Biochemist: The target is a bacterial enzyme, the bifunctional 4-hydroxy-2-oxoglutarate aldolase/2-dehydro-3-deoxy-phosphogluconate aldolase, and the binder is a nanobody.

Target sequence: MSKADILHRLRAQKVIALIRADNADNLVGCARALQAGGLGAIELTMTTPGAIEMCAKVSKELPDVLLGLGTVLDAETCKRGLAAGAKFIVTPAVRPEVIKVCNEAGVPILSGALTPTEAWTAHECGADVIKIFPAEFFGPAYIKSLKAPFPKLEFLPTGGVTPETVGDFLKAGAFATAAGSALVAPAALKSGDWAAITARAKQFVEAAAKV

Starting nanobody: QVQLQESGGGLVMTGGSLRLSCAVSGRTLSTFDMAWFRQAPGKEREFVSGMLGSDGWTYSADSVKDRFTISRDKTKNTVYLQMNSLKPEDTAVYYCAAGLSGFDTDLSDPDEADYWGQGTQVTVSS

Structure prediction before any mutation:
């Protein structure tokens, strides 16, 4: 799958599920529940215990899920994630060494930023999408404001994304959005309440479709 | 000076209902993820039900999810726990907990709560 194909699928999904998983079986179950609700893109955080090994197992078991790796802070972790089958990489801040590894590998890099200068810096380093984190303090209007001087930059607001807000972020010009506990409640993930996760994913899909 | 004040506990018969309240002061309720925990004598404190500050999405422990409902009234800055079909095993001190809403906050983990109430006793008699 080409870099352009992955970026197209991420945009079409409109919502990326950001997950800190307890184990691989729970991540597989969660991914299937999200797919049943219409969501097939997942960012697995490096704060997840054994995240690289989990990424490798789940990428093999669920090759149709767009599984990316987030909270990637250095080039070595990035290389391990790519070797484990990560389809995209997310950083919480501008990390030029990580962006370079992704560019050389032909893999999408969604670089964290908050301010106009950080967004432009990430762009100049070769980021494909600019993850705006934390987005909840500024809301959808901030995305619209950033798009004015930077109409060709693609933004991924992260934080504060719910069924009530996802449409507003997309209308403001976001590439897509990322949602964490508002999409996958930790208690539901731990207990394996897949029906609850599927129902919540449907709420996000329906809200995103009304754009 | 965030404070959580529980009320509404008491003695109730098996099969009965009770509504607990948790008044939050010092900060707007929606800035918190909120949860109810309970602790029976000699047992660990356990998660009962939680609510996201962002949009009020709720989640509950399997043992109570068909019987207990968490809700809120933003105008009163108050969270509620409606407890129906009560059983003797529901006897416990019930605690209200608040955690500042973060990106991946897991308030089902008591270690992630920033504030606790003093608790209210619920006793379910046979």
């Amino acid at each position: 799958m080409s870099k352009a194909d992955i970026l197209h699928r991420l945009r079409a999904q409109k919502v990326i599920a950001l997950i800190r998983a307890d184990n691989a079986d729970n991540l597989v179950g969660c991914a299937r529940a999200l797919q049943a609700g219409g969501l097939g893109a997942i960012e697995l955080t490096m704060t997840t215990p054994g995240a690289i090994e989990m990424c490798a197992k789940v990428s093999k078991e669920l090759p149709d899920v767009l599984l990316g790796l987030g909270t990637v802070l250095d080039a070595e972790t990035c290389k391990r994630g790519l070797a484990a089958g990560a389809k995209f990489i997310v950083t919480p801040a501008v990390r030029p060494e990580v962006i370079k590894v992704c560019n050389e590998a032909g893999v999408p890099i969604l670089s964290g930023a908050l301010t106009p200068t950080e967004a432009w810096t990430a762009h100049e380093c070769g980021a494909d999408v600019i993850k705006i984190f934390p987005a909840e303090f500024f809301g959808p209007a901030y995305i619209k404001s950033l798009k004015a001087p930077f109409p060709k930059l693609e933004f991924l607001p992260t934080g504060g994304v719910t069924p009530e807000t996802v449409g507003d972020f997309l209308k403001a010009g976001a590439f897509a959005t990322a949602a964490g506990s508002a999409l996958v409640a930790p208690a539901a993930l731990k207990s394996g309440d897949w029906a609850a996760i599927t129902a919540r994913a449907k709420q996000f899909v329906e809200a995103a479709a009304k754009v | 000076q965030v404070q959580l004040q529980e009320s509404g506990g008491g003695l109730v018969m098996t099969g009965g209902s009770l509504r607990l309240s948790c008044a939050v002061s010092g900060r707007t309720l929606s800035t918190f993820d909120m949860a109810w925990f309970r602790q029976a004598p000699g047992k660990e404190r356990e998660f009962v039900s939680g609510m996201l500050g962002s949009d009020g999405w709720t989640y509950s422990a399997d043992s109570v999810k068909d019987r207990f409902t968490i809700s809120r009234d933003k105008t009163k800055n108050t969270v509620y726990l409606q407890m129906n079909s009560l059983k003797p095993e529901d006897t416990a001190v019930y605690y209200c907990a608040a955690g500042l809403s973060g990106f991946d906050t897991d308030l089902s983990d008591p270690d992630e709560a920033d504030y606790w109430g003093q608790g209210t006793q619920v006793t379910v008699s046979s």

Where is the site?

Structural biologist: It spans target loops and neighbouring helices and strands, which the nanobody meets mainly through CDR2 and CDR3. None of these binders has been made or assayed; structures and binding effects alike are computed. Numbering runs sequentially along each chain, without an antibody scheme.

Biochemist: With the starting nanobody as our baseline, does the F103->P variant lose affinity?

Structural biologist: Yes, predicted affinity drops. In CDR3, F103 rests against the target's L18, F133, T158, G159 and G180, with a backbone hydrogen bond to S181. The proline variant has no reliable placement. Losing the aromatic ring or restricting the backbone may be costly in this version of the loop.

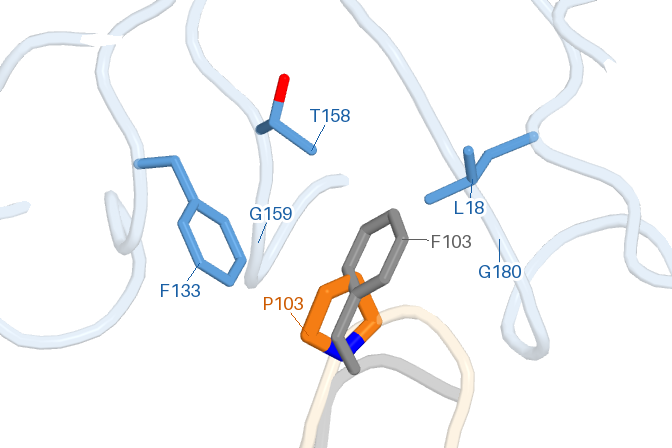
F103->P, with the old side chain gray, the new one orange, and target residues L18, F133, T158, G159 and G180 blue. Only one of the repeated predictions is pictured each time, with dashes for its possible hydrogen bonds; a bond that most other predictions lack is treated as absent in the text.

Biochemist: Tell me plainly whether L52->G helps or harms binding.

Structural biologist: It harms predicted binding. L52, in CDR2, leans on the target's A182, and with glycine the binding geometry becomes uncertain. Removing the side chain probably sacrifices a hydrophobic contact and loosens the loop.

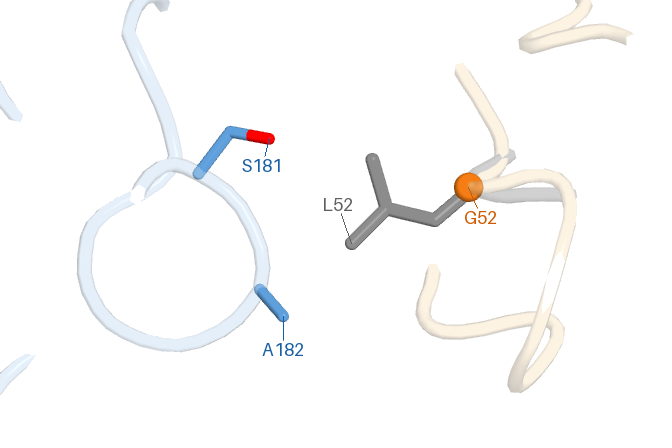
L52->G beside target residues S181 and A182.

Biochemist: Say we put in both L52->Y and W57->K. Gain, loss, or no real change?

Structural biologist: A large predicted loss. These CDR2 residues originally touch the target's A182 and R200, respectively, and the variant finds no convincing fit. Tyrosine might crowd A182 and lysine might repel R200, but their effects can't be separated.

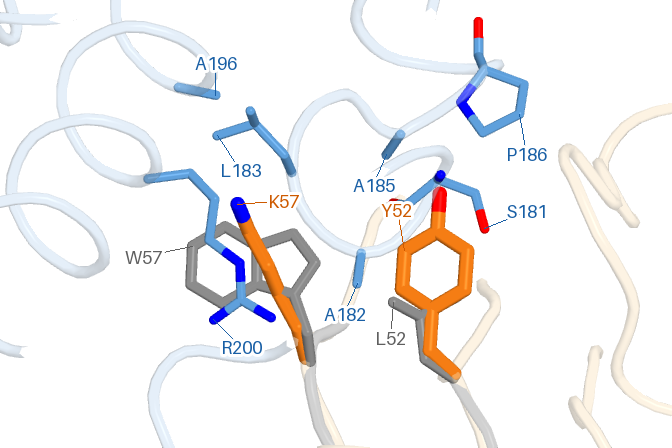
L52->Y and W57->K laid onto the earlier pose, near target residues including A182, A185 and R200.

Biochemist: Does Y59->A with L100->P leave binding unchanged?

Structural biologist: No, computed binding goes up, and this becomes the baseline. In CDR2, Y59 lies against the target's A185 and A187, whereas alanine only grazes A185. Position 100, in CDR3, makes no lasting contact either way.

The nanobody also shifts. Its W57 gains the target's A182, and its G102 forms a hydrogen bond, backbone to backbone, with the target's G160. Its F103 leaves L18, F133 and T158 for E136. Proline may be reshaping CDR3, though this pair alone can't assign credit.

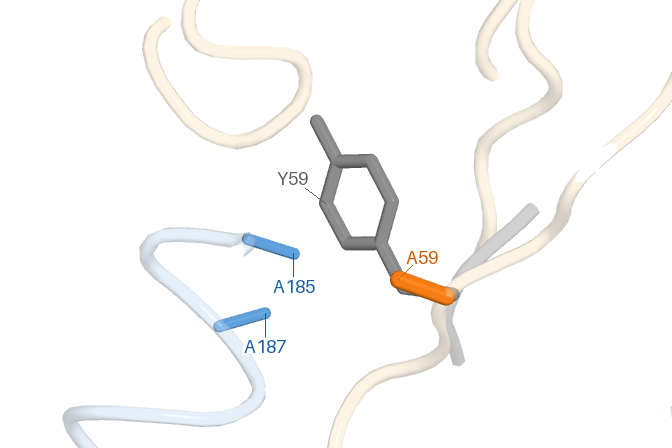
Y59->A beside target residues A185 and A187.

Biochemist: Is the reversal, A59->Y, going to bind worse?

Structural biologist: No, about equally in the prediction, so the baseline keeps alanine. Tyrosine recovers the target's A185 and A187, and the binder's D106 gains a salt bridge to K190, but the new contacts with target residues A182, G160 and E136 disappear. Since either residue serves at 59 here, L100->P probably accounts for the previous gain.

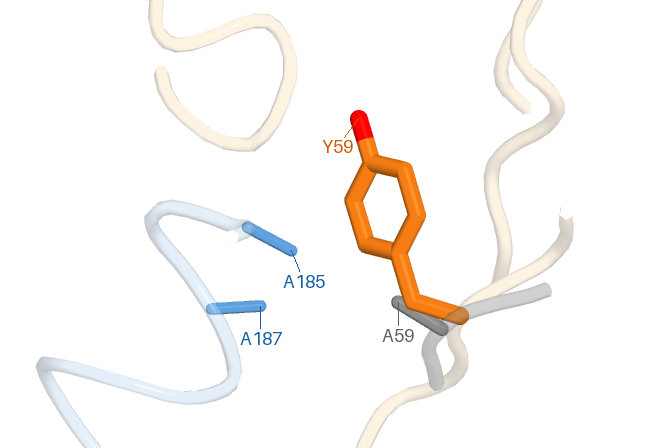
A59->Y with target residues A185 and A187.

Biochemist: Does the G102->D variant lose affinity?

Structural biologist: Yes, modelled affinity falls steeply. G102 hydrogen-bonds to the backbone of the target's G160, while the aspartate variant can't be placed with confidence. That close approach may leave little room for a side chain, and the target's nearby E136 could repel an acid.

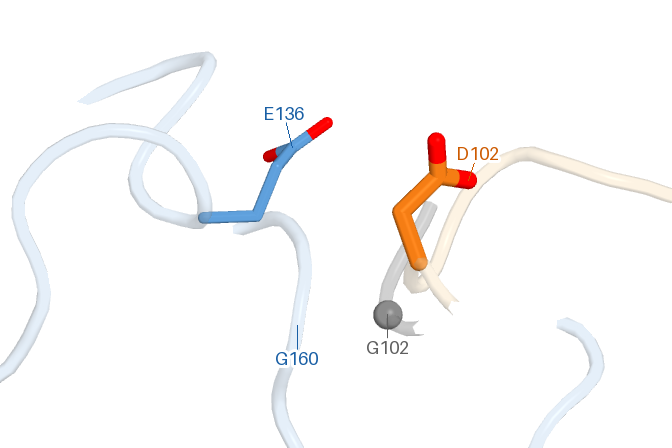
G102->D laid onto the earlier pose, with target residues E136 and G160.

Biochemist: Plainly, does D104->H help or harm?

Structural biologist: It harms predicted binding badly. D104, in CDR3, makes a backbone hydrogen bond to the target's S181, and histidine leaves no dependable arrangement to inspect. Its ring may fit poorly, but a backbone contact alone doesn't explain the loss.

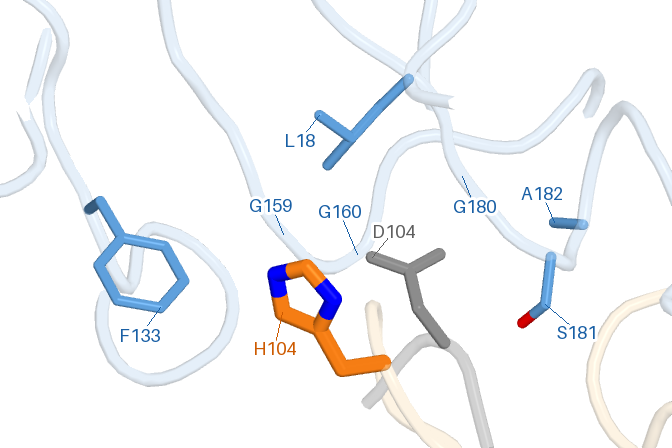
D104->H laid onto the earlier pose, among target residues including L18, F133 and S181.

Biochemist: Suppose we combine F103->P and D104->L. Gain, loss, or no real change?

Structural biologist: A predicted gain, and both swaps join the baseline. Beforehand, F103 touches the target's E136 and F137, and D104 bonds to S181. Afterwards the nanobody repositions: P103 sits against F133 and G159 and takes up backbone hydrogen bonding with S181, while L104 meets L18 and makes a backbone hydrogen bond to R20. The binder's W57 gains the target's L183 and its D106 pairs with K190, although its G102 releases G160.

Leucine plausibly supplies hydrophobic bulk that proline lacks, which could explain why F103->P fares differently here than alone. The baseline differs too, however, so neither swap gets sole credit.

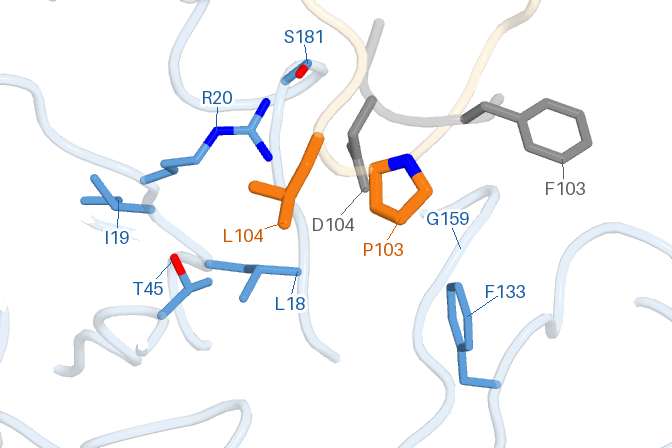
F103->P and D104->L, with the old binder laid onto the new pose, near target residues including L18, R20, F133 and S181.

Biochemist: Does E112->D leave binding unchanged?

Structural biologist: Yes, essentially unchanged as computed, and the baseline keeps E112. This CDR3 glutamate only brushes the target's R20, and the shorter aspartate has no persistent contact. There seems to be little to lose at this edge.

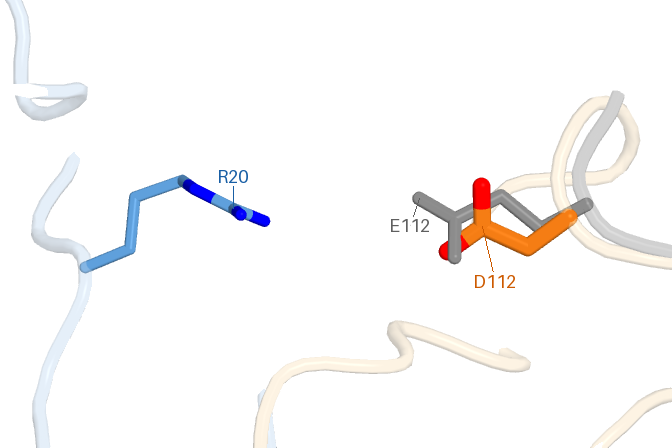
E112->D near target residue R20.

Biochemist: Will a variant with S101->K and D106->E bind worse?

Structural biologist: Yes, it is expected to bind far worse. In CDR3, S101 skims the target's E136, while D106 nestles against P186 and forms a salt bridge with K190. No trustworthy complex emerges for the variant. Glutamate keeps the charge but may overreach, or lysine may crowd the loop.

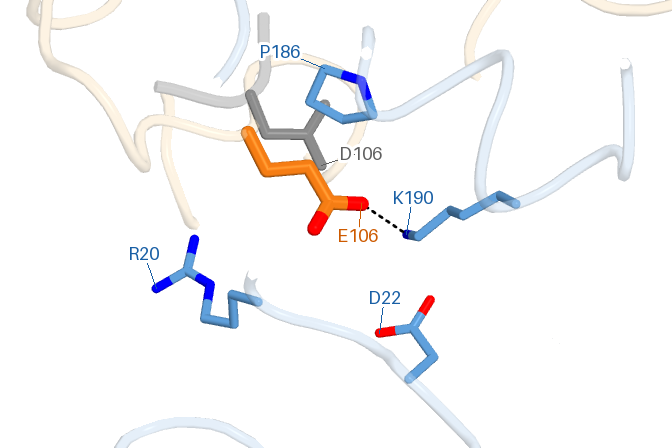
D106->E with target residues R20, D22, P186 and K190.

Biochemist: Does pairing D55->E with P103->Q cost affinity?

Structural biologist: Yes, a great deal of predicted affinity. D55, in CDR2, forms a salt bridge with the target's R200 while touching the like-charged E164, and P103 holds the target's F133, G159 and S181. The variant's placement is unresolved. A longer acid could upset that charge balance, or glutamine could relax a useful bend in CDR3.

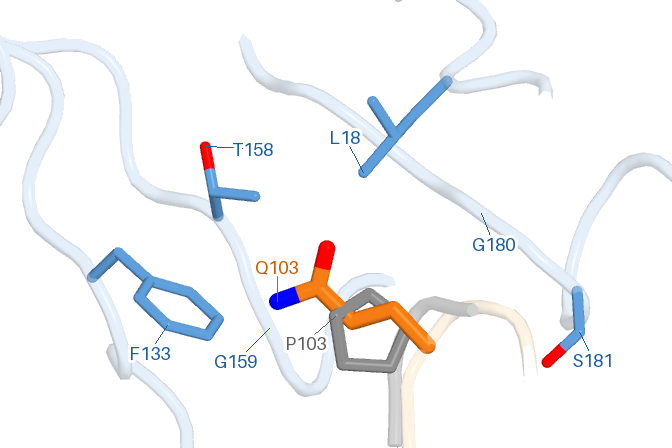
P103->Q among target residues including F133, G159 and S181.

Biochemist: Tell me whether G102->L with P103->F helps or harms.

Structural biologist: It harms modelled binding severely. G102 lightly touches the target's S181, and leucine instead just reaches E136 and F137. Phenylalanine keeps proline's partners and adds the target's L18 and T158, while the binder's W57 loses A182. These contacts don't readily explain so large a drop. Both variants that replace G102 fare badly, so the loop may need glycine's flexibility.

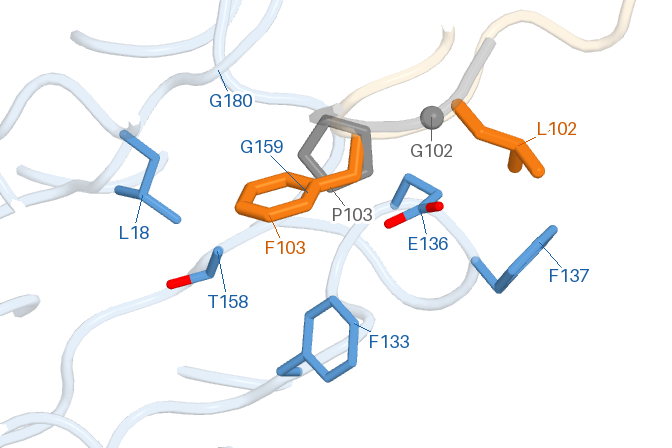
G102->L and P103->F with target residues including L18, F133, E136 and F137.

Biochemist: Say we put A59->Y into the present baseline. Gain, loss, or no real change?

Structural biologist: A computed gain, so tyrosine is carried forward. Alanine scarcely reaches the target's A185 and A187. Tyrosine covers both, extends to A188 and D193, and hydrogen-bonds to S191 and D193, though the binder's W57 gives up L183. The same swap is neutral in the earlier setting, so the altered CDR3 probably positions the nanobody where the hydroxyl can find partners.

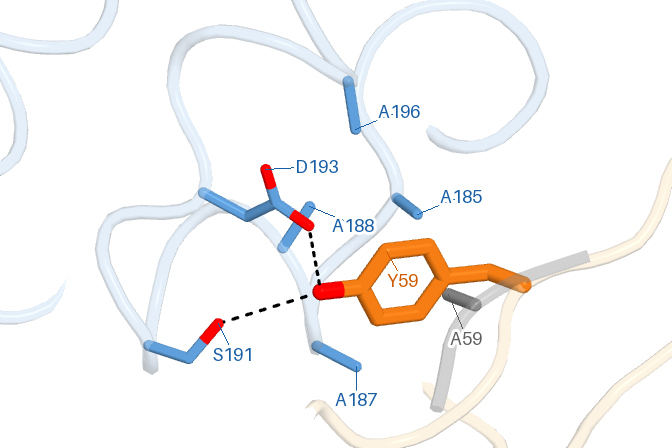
A59->Y with target residues A185, A187, A188, S191, D193 and A196.

Biochemist: Does L107->F leave binding as it is?

Structural biologist: No, predicted binding rises sharply, making this the baseline. Neither residue at this CDR3 position stays in contact with the target. Elsewhere, the binder's Y59 trades the target's A185 for A196, its F47 leaves A187, and its E112 loses a salt bridge to R20. Those changes don't account for the gain; phenylalanine may brace the loop from within the nanobody.

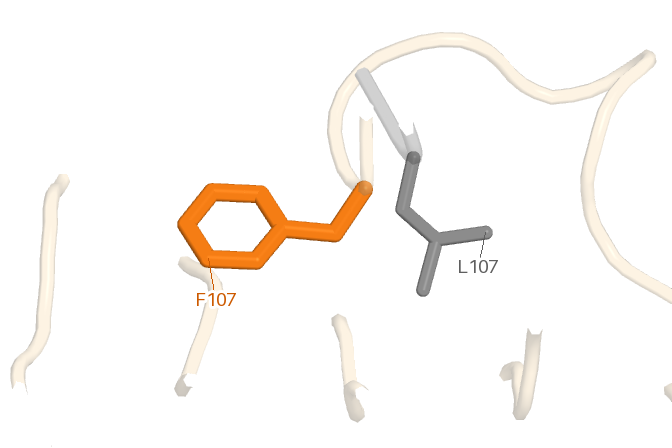
L107->F, with no target residue close enough to be drawn.

Biochemist: Is the D55->T variant going to bind worse?

Structural biologist: Yes, far worse by prediction, so D55 stays. Aspartate contacts the target's T162 and E164 and forms the salt bridge with R200, whereas threonine retains only T162. This single swap suggests that pairing with R200 outweighs any repulsion from E164.

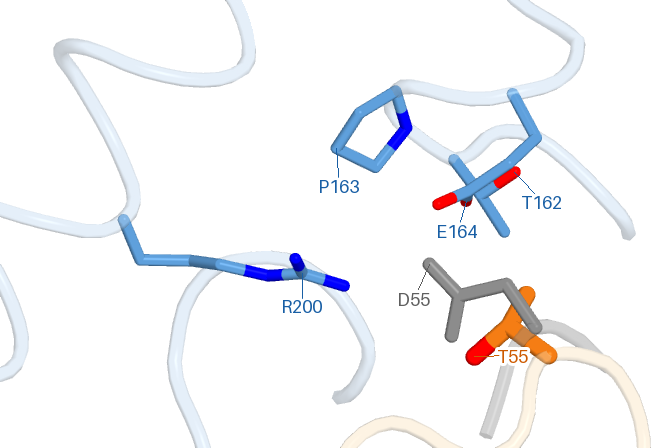
D55->T with target residues T162, P163, E164 and R200.

Biochemist: Which design is best overall?

Structural biologist: The one carrying L100->P, F103->P, D104->L and L107->F, with the original Y59 restored. It is predicted to bind far better than the start, with a confidently modelled interface.

Final nanobody: QVQLQESGGGLVMTGGSLRLSCAVSGRTLSTFDMAWFRQAPGKEREFVSGMLGSDGWTYSADSVKDRFTISRDKTKNTVYLQMNSLKPEDTAVYYCAAGPSGPLTDFSDPDEADYWGQGTQVTVSS

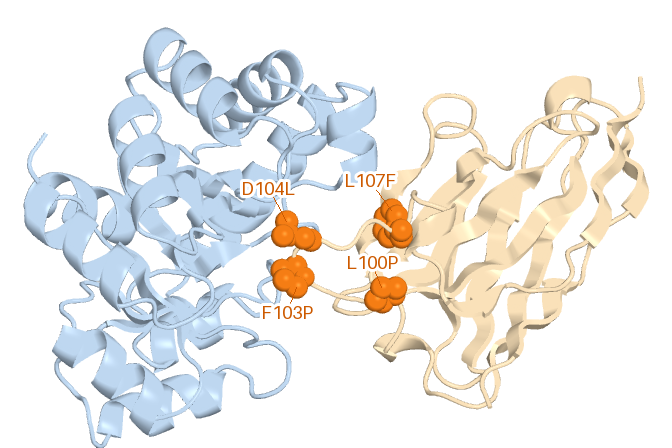
The whole final complex, with the target pale blue, the binder pale orange, and side chains that differ from the start as orange spheres.

Biochemist: So what does this target want from a binder?

Structural biologist: In CDR3, the predictions favor proline at 103, its backbone bonded to the target's S181, together with leucine at 104 against L18, R20 and T45. Aspartate at 106 pairs with the target's K190. Proline at 100 and phenylalanine at 107 appear to help indirectly.

In CDR2, they favor leucine at 52 against the target's A182, a short acid at 55 and tryptophan at 57 against R200, and tyrosine at 59 reaching S191 and D193.

They disfavor glycine at 52, histidine at 104, replacing G102, and removing the charge at 55. Longer acids at 55 and 106, and lysine at 57, are suspect, but appear only in paired swaps. Preferences at 59 and 103 depend on the rest of the binder, so a swap is worth revisiting once the nanobody shifts.